Client: The target is the HRDC domain of the RecQ-like DNA helicase BLM from Gallus gallus.

Target sequence: EEMVKKCLGELTDTCKTLGKIFDVHYFNIFSTSTLKKIAETLSSDAEVLLQIDGVTEDKLEKYGAEIIKVMDKYSEWTTPE

Starting minibinder: SMQDEQVRLMPEVDKLLPKAGEKKEEVERILEDAIGRNRLRRLRRAGREYREGKISYEEYERRVRRFLRFQGEAFLRALREALRILNQ

Here is the predicted structure of the unmutated complex.
């Protein structure tokens, strides 16, 4: 919960930076609702993120490197044991 | 392809990194900046498990491709710069 709030804040900041780079408002990158859903997964796994409404391959091709890097800070990938 | 090259270059960086001395920290920083600390750690673990015979090359390749999905050209450039530094 506290981790999700920090993650959401950082995702929002990342989208604002991306908006400046691509000259678009950051809501046009990912909506606030979509960013909240991304943060709630606490996952950097692209296959998990692609299941979220609003997260498409096209958007991940454009913005995914930075978004997934943020999620990497807040997540652990499952490993077989 | 770009992922094919990343799969090929990552083990070369892993092989040279233990010998890098003071260059090791710089190279690790370059790679962490490109893909993040946790994915870099998992990539290096997969390489170690492959070298130790715990996973097949095919499983290693599958994990690398999954971890690097959507990383694009930036991580490939980071790998090439790392090799350049390590080979100086």
């Amino acid at each position: 919960e506290e981790m999700v709030k920090k993650c959401l804040g950082e995702l929002t900041d990342t989208c604002k930076t991306l908006g400046k780079i691509f000259d678009v408002h950051y809501f046009n990158i990912f909506s606030t609702s979509t960013l909240k859903k991304i943060a709630e997964t606490l996952s950097s796994d692209a296959e998990v993120l692609l299941q979220i409404d609003g997260v498409t391959e096209d958007k991940l091709e454009k913005y995914g490197a930075e978004i997934i890097k943020v999620m990497d800070k807040y997540s652990e990938w499952t490993t077989p044991e | 392809s770009m992922q094919d090259e990343q799969v090929r270059l990552m083990p070369e960086v892993d092989k040279l990194l233990p010998k890098a001395g003071e260059k090791k920290e710089e190279v690790e920083r370059i790679l962490e900046d490109a893909i993040g600390r946790n994915r870099l750690r998992r990539l290096r673990r997969a390489g170690r498990e492959y070298r130790e015979g715990k996973i097949s090359y095919e499983e290693y390749e599958r994990r690398v491709r999954r971890f690097l999905r959507f990383q694009g050209e930036a991580f490939l450039r980071a790998l090439r710069e790392a090799l350049r530094i390590l080979n100086q």

Consultant: All structures and binding effects here are computed, not measured.

Client: The first step makes two edits to the binder, D33Q and F70Y. What happens?

Consultant: The pair is slightly disfavored by the calculation, so the starting design remains our reference. Binder Asp33, in helix 2, hydrogen-bonds through its backbone to target Lys69. Binder Phe70, in a loop, rests against target Ala46, Leu50, Glu57, Leu60, Glu61 and Ile68. Tyrosine's hydroxyl may suit that largely nonpolar patch less well, but the variant has no reliable pose, and either edit could be responsible.

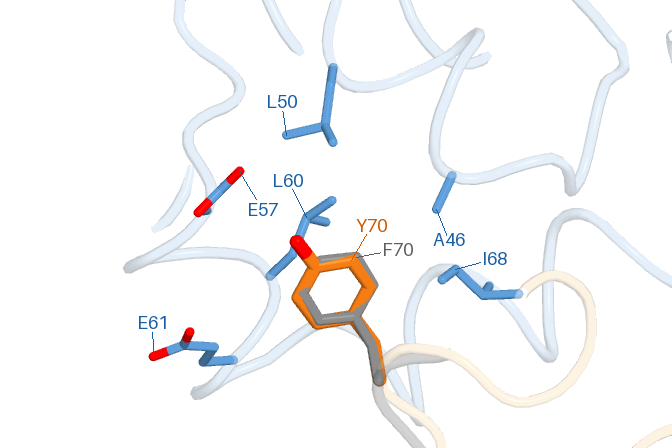
F70Y with target Ala46, Leu50, Glu57, Leu60, Glu61 and Ile68; in close-ups the old side chain is gray, the new one orange and the target's residues blue. Dashes in these pictures mark polar contacts in a single prediction; the discussion ignores those that don't recur across predictions.

Client: What about R63M with R66M, both in helix 4?

Consultant: That gives a poorer predicted binder. Binder Arg63 has no steady partner on the target, but Arg66 forms salt bridges with target Asp45 and Glu47. Methionine is uncharged, so losing those bridges is a plausible cost, although the new complex is too uncertain to confirm it.

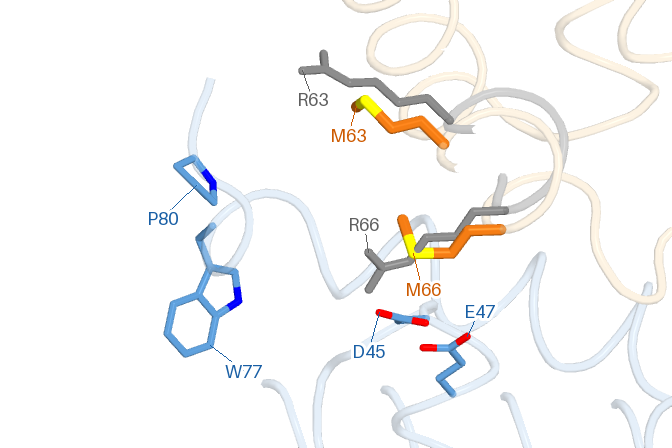
R66M and R63M with target Asp45, Glu47, Trp77 and Pro80.

Client: And R66K alone?

Consultant: It is computed to be about neutral, and the reference stays. Lysine keeps a positive charge, which may be what target Asp45 and Glu47 chiefly need. Whether it forms the same bridges is unclear, because this variant cannot be placed with confidence.

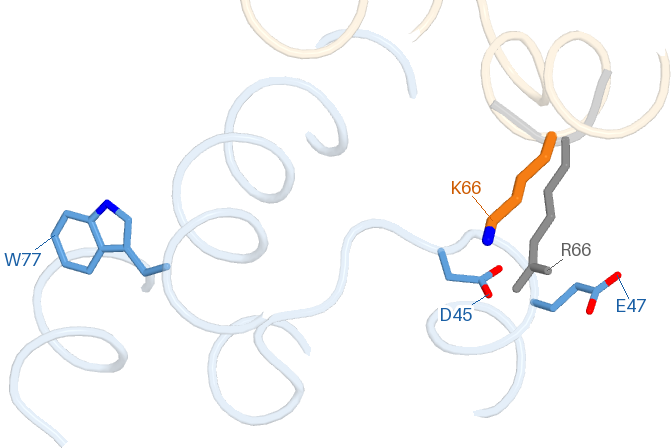
R66K with target Asp45, Glu47 and Trp77.

Client: What does R37H do in helix 3?

Consultant: Predicted binding is essentially unchanged, and the edit is not kept. Both residues bond to target Asp72 through the binder's backbone, which probably explains the tolerance. Binder Arg41 gains contact with target Pro80, and binder Arg42 with target Thr78, to no net benefit.

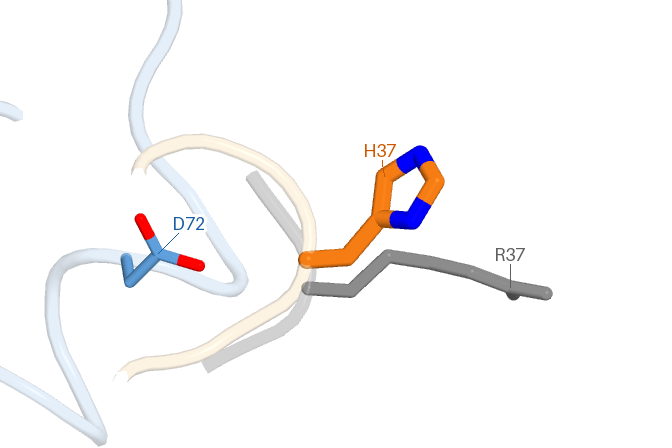
R37H with target Asp72.

Client: How does R39T fare together with F67R?

Consultant: It is slightly favored by the calculation and becomes the reference. In helix 3, binder Arg39 lay against target Ile68 and Asp72 and formed a salt bridge with the latter. Thr39 instead hydrogen-bonds to Asp72, while keeping the backbone bond to it. In helix 4, binder Phe67 leaned on target Trp77, whereas Arg67 bonds to the backbone of target Pro80. Binder Asn38 loses its bond to target Ser75, and binder Arg42 leaves Trp77. The small gain looks like a trade of contacts, and neither edit can take the credit alone.

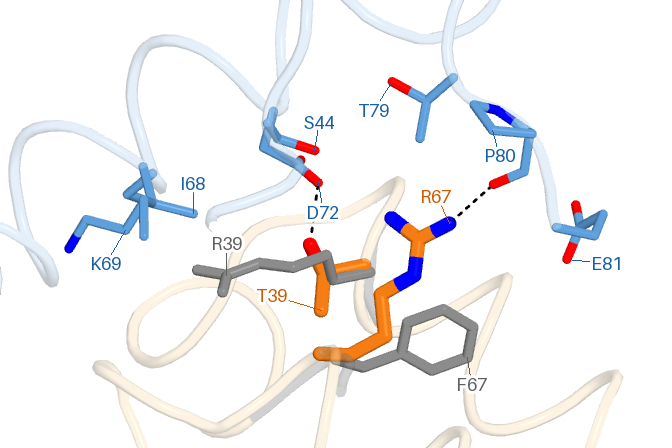
R39T and F67R with target Ser44, Ile68, Lys69, Asp72, Thr79, Pro80 and Glu81.

Client: From there, what about V64L and R67E?

Consultant: They are computed to be unfavorable. Binder Val64, in helix 4, makes no lasting target contact, while Arg67 donates a hydrogen bond to the backbone of target Pro80. Glutamate cannot donate that bond and might be repelled by target Glu81. With two edits and no dependable pose, that remains an inference.

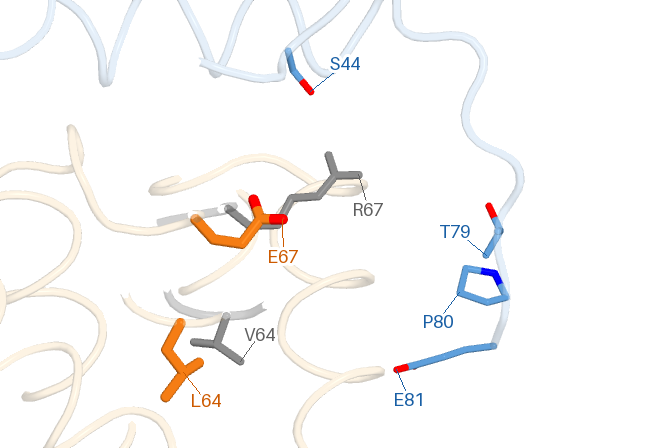
R67E and V64L with target Ser44, Thr79, Pro80 and Glu81.

Client: The next step pairs R42H with R69I.

Consultant: The result is a far poorer predicted binder. In the reference, binder Arg42 in helix 3 bonds to the backbone of target Ser75 and pairs with target Glu81, while binder Arg69 in helix 4 pairs with target Glu57. Removing two salt bridges to an acidic surface could explain the drop, though the new arrangement is uncertain.

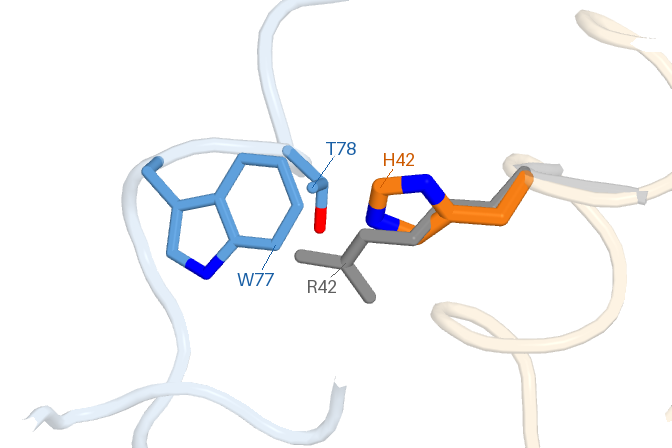
R42H with target Trp77 and Thr78, the old binder laid onto the new pose.

Client: What comes of A34W with R62Q?

Consultant: This pair is computed to be favorable, and both edits enter the reference. Binder position 34, in helix 2, only grazes target Lys69 as either alanine or tryptophan, and position 62, in helix 4, has no steady contact before or after. Elsewhere, binder Arg45 gains a hydrogen bond to the backbone of target Pro80, and binder Arg67 gains one to target Ser44. The effect may be indirect, since the edited residues' own contacts do not explain it.

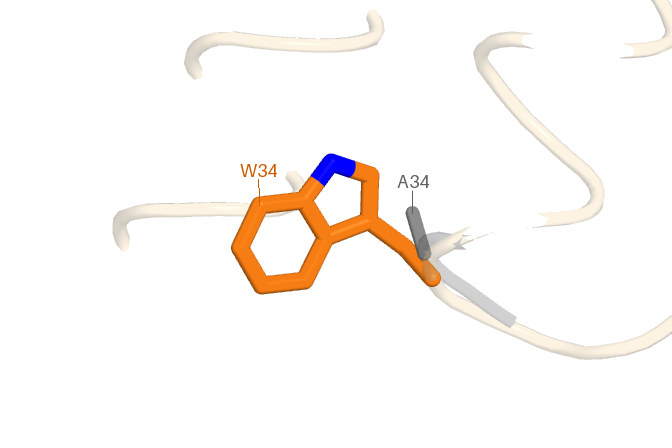
A34W, with no target residue close enough to be drawn.

Client: And the loop edits G36R and F70V?

Consultant: They are strongly disfavored by the calculation, which finds no convincing placement. Binder Gly36 just brushes target Asp72, while Phe70 covers target Ala46, Leu50, Leu60, Glu61 and Ile68. Valine may be too small to stand in for the ring, and replacing a flexible glycine could also strain its loop.

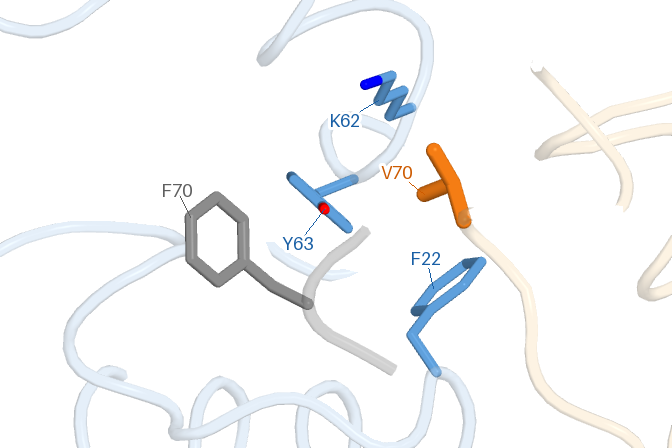
F70V with target Phe22, Lys62 and Tyr63, the old binder laid onto the new pose.

Client: What does R69M do by itself?

Consultant: It makes a poorer predicted binder. Binder Arg69 gives up its salt bridge with target Glu57, and Met69 settles against target Glu47 instead. A new bond from binder Arg42 to the backbone of target Glu81 does not compensate. As a single edit, this is more direct evidence that the charge pair with Glu57 matters.

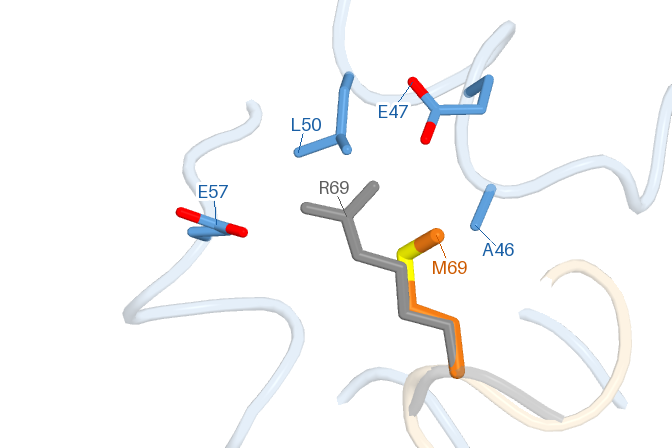
R69M with target Ala46, Glu47, Leu50 and Glu57.

Client: Suppose the edits are N38K and F70K.

Consultant: They are computed to be highly unfavorable. Binder Asn38, in helix 3, holds target Asp72 by hydrogen bonds involving the backbone of each. Lysine might disturb that fit, and at position 70 it would bring a charge to a mostly nonpolar patch. Neither lysine can be located reliably.

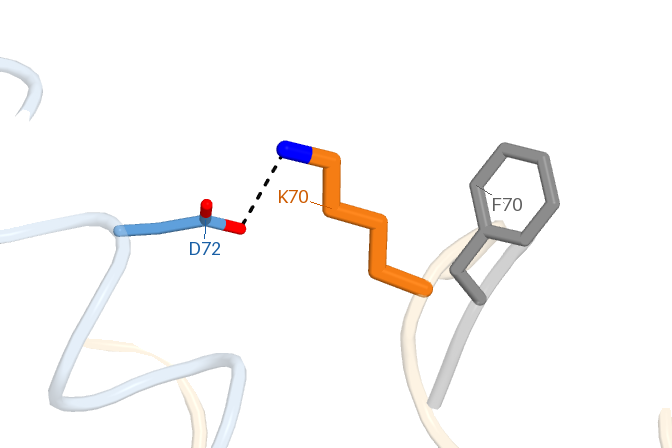
F70K with target Asp72, the old binder laid onto the new pose.

Client: How about T39V with F70Y?

Consultant: This is a much poorer predicted binder, with no trustworthy pose. Valine resembles binder Thr39 in shape but lacks the hydroxyl to bond with target Asp72, while tyrosine adds one to the ring that meets the target's nonpolar patch. The earlier pair containing F70Y cost only a little, which hints that Thr39 matters, although the reference was different then.

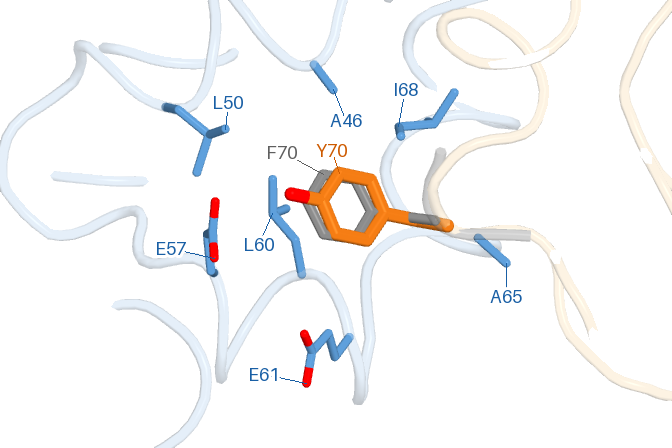
F70Y with target Ala46, Leu50, Glu57, Leu60, Glu61, Ala65 and Ile68.

Client: And R42N with F70I?

Consultant: The calculation disfavors them heavily. In this reference, binder Arg42 hydrogen-bonds to target Ser75 and Thr79 and lies against Glu81, and asparagine probably lacks that reach. Isoleucine keeps position 70 nonpolar but replaces a flat ring with a branched chain. The new contacts are unresolved, so either loss could dominate.

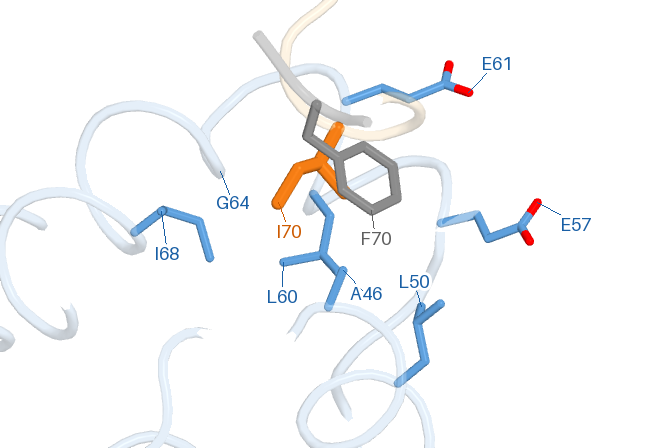
F70I with target Ala46, Leu50, Glu57, Leu60, Glu61, Gly64 and Ile68.

Client: What does D33E change?

Consultant: The computed effect is about nil, so the reference keeps Asp33. The bond to target Lys69 comes from the binder's backbone and survives the longer side chain. Binder Asn38 and Arg42 pick up contacts with target Glu76, and Arg42 also with the backbone of Glu81, while binder Phe70 loses target Leu50.

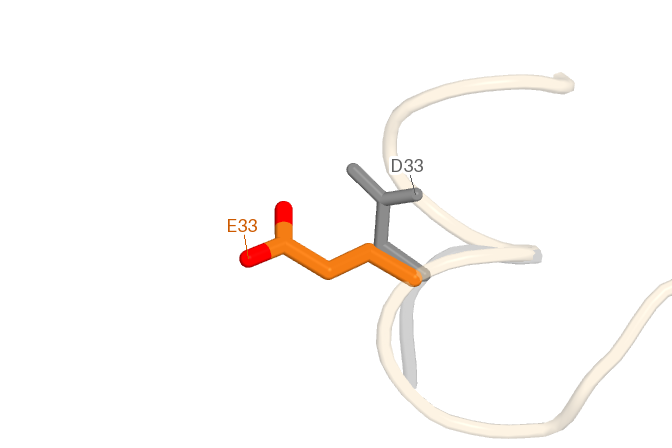
D33E, with no target residue near enough to be drawn.

Client: And T39E alone?

Consultant: It is computed to be very unfavorable. Binder Glu39 keeps the backbone bond to target Asp72 and reaches target Ser44, but it replaces threonine's hydrogen bond with a negative charge close to Asp72. Repulsion is the likely cause. Other contacts shift too: binder Arg45 loses target Pro80, and a new salt bridge from binder Arg67 to target Glu81 does not rescue the design.

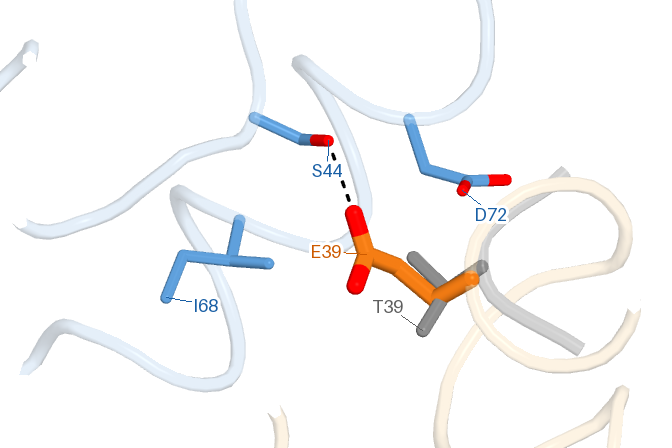
T39E with target Ser44, Ile68 and Asp72.

Client: This step combines R45K and R69I.

Consultant: The combination is strongly disfavored by the calculation, and its pose is unsettled. Binder Arg45, in helix 3, bonded to the backbone of target Pro80, which lysine might still manage. Isoleucine cannot replace the salt bridge from binder Arg69 to target Glu57. That fits the R69M result, though R45K may add to the cost.

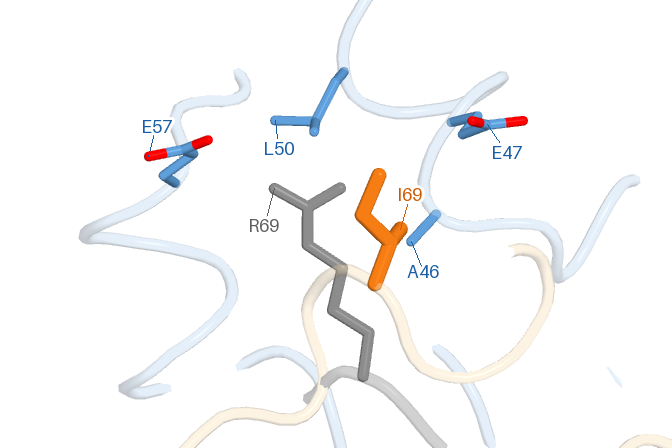
R69I with target Ala46, Glu47, Leu50 and Glu57.

Client: What about R45F?

Consultant: It yields a far better predicted binder, which becomes the reference. Binder Arg45 offered a hydrogen bond to the backbone of target Pro80, whereas Phe45 nestles against target Trp77, Thr79 and Pro80. Binder Arg41 and Arg42 also close onto Trp77, and binder Arg48 takes over the bond to Pro80, though Arg42 lets go of target Ser75 and Glu81. Aromatic rings pack well against tryptophan and proline, so the gain plausibly comes from covering these surfaces while a neighbor supplies the hydrogen bond.

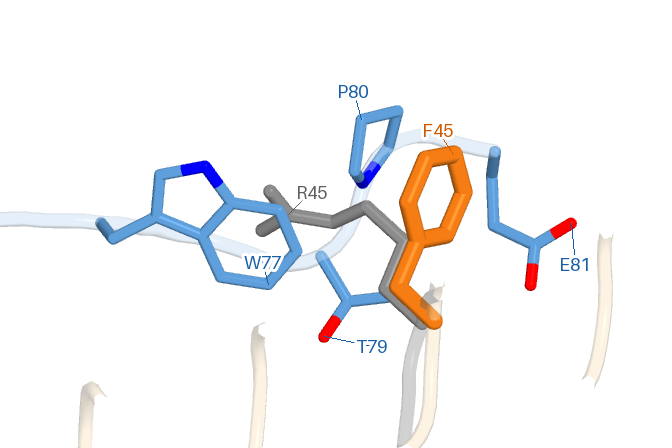
R45F with target Trp77, Thr79, Pro80 and Glu81.

Client: How do W34V and Q71F fare?

Consultant: They are computed to be markedly unfavorable, leaving no credible pose. Binder Trp34 only skims target Lys69, and binder Gln71, in a loop, makes just a glancing contact with target Ala65. Such light contacts do not account for so large a loss.

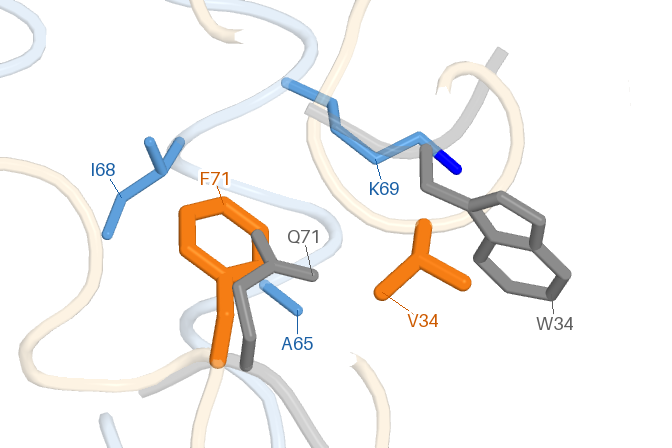
Q71F and W34V with target Ala65, Ile68 and Lys69.

Client: And N38R with F70Y?

Consultant: That is a far poorer predicted binder, so the reference stands. A long arginine could disrupt the close bonding of binder Asn38 to target Asp72, and tyrosine alters the ring lying on target Ala46, Leu50, Leu60 and Glu61. The variant's placement is doubtful, and the two effects cannot be separated.

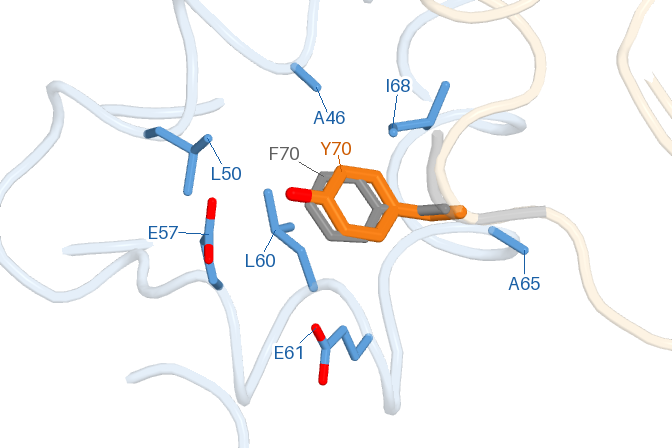
F70Y with target Ala46, Leu50, Glu57, Leu60, Glu61, Ala65 and Ile68.

Client: Which design is best overall?

Consultant: The one carrying A34W, R39T, R45F, R62Q and F67R. It is a far better predicted binder than the start, and its interface is modelled with moderate confidence.

Final sequence: SMQDEQVRLMPEVDKLLPKAGEKKEEVERILEDWIGRNTLRRLRFAGREYREGKISYEEYEQRVRRRLRFQGEAFLRALREALRILNQ

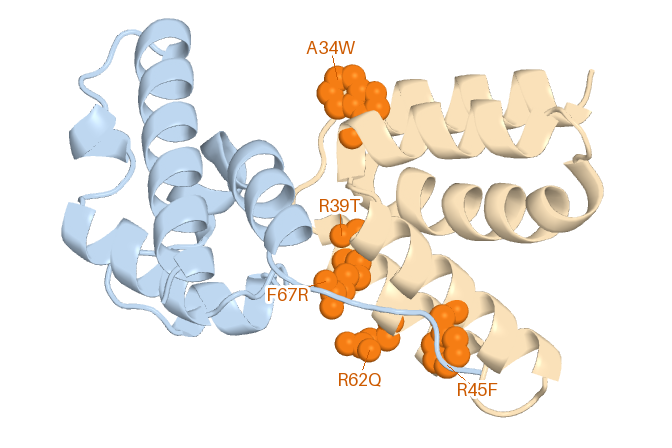
The whole final complex, with the target pale blue, the binder pale orange and the side chains that differ from the start as orange spheres.

Client: So what does this target want from a binder?

Consultant: The predictions favor two aromatic contacts. Binder Phe45 on target Trp77, Thr79 and Pro80 is the clearest, since that edit alone brings a large gain. Binder Phe70 covers target Ala46, Leu50, Leu60 and Glu61. Every design replacing it with tyrosine, valine, isoleucine or lysine fares worse, though each also carries a second edit.

At target Asp72, they favor backbone hydrogen bonds from binder positions 37 to 39, with asparagine at 38 and a small hydrogen-bonding threonine at 39. Binder positions 33 and 37, which bond through their backbones, tolerate glutamate and histidine respectively.

Around these, they favor positive side chains: binder Arg69 for target Glu57, and arginine or perhaps lysine at 66 for target Asp45 and Glu47. Binder Arg41 and Arg42 lie on target Trp77, while binder Arg48 and Arg67 hydrogen-bond to target Pro80 and Ser44. The predictions argue against an acidic residue at binder position 39, and probably at 67, against removing the charge at 69, and, less directly, against shortening Arg42 or replacing Phe70.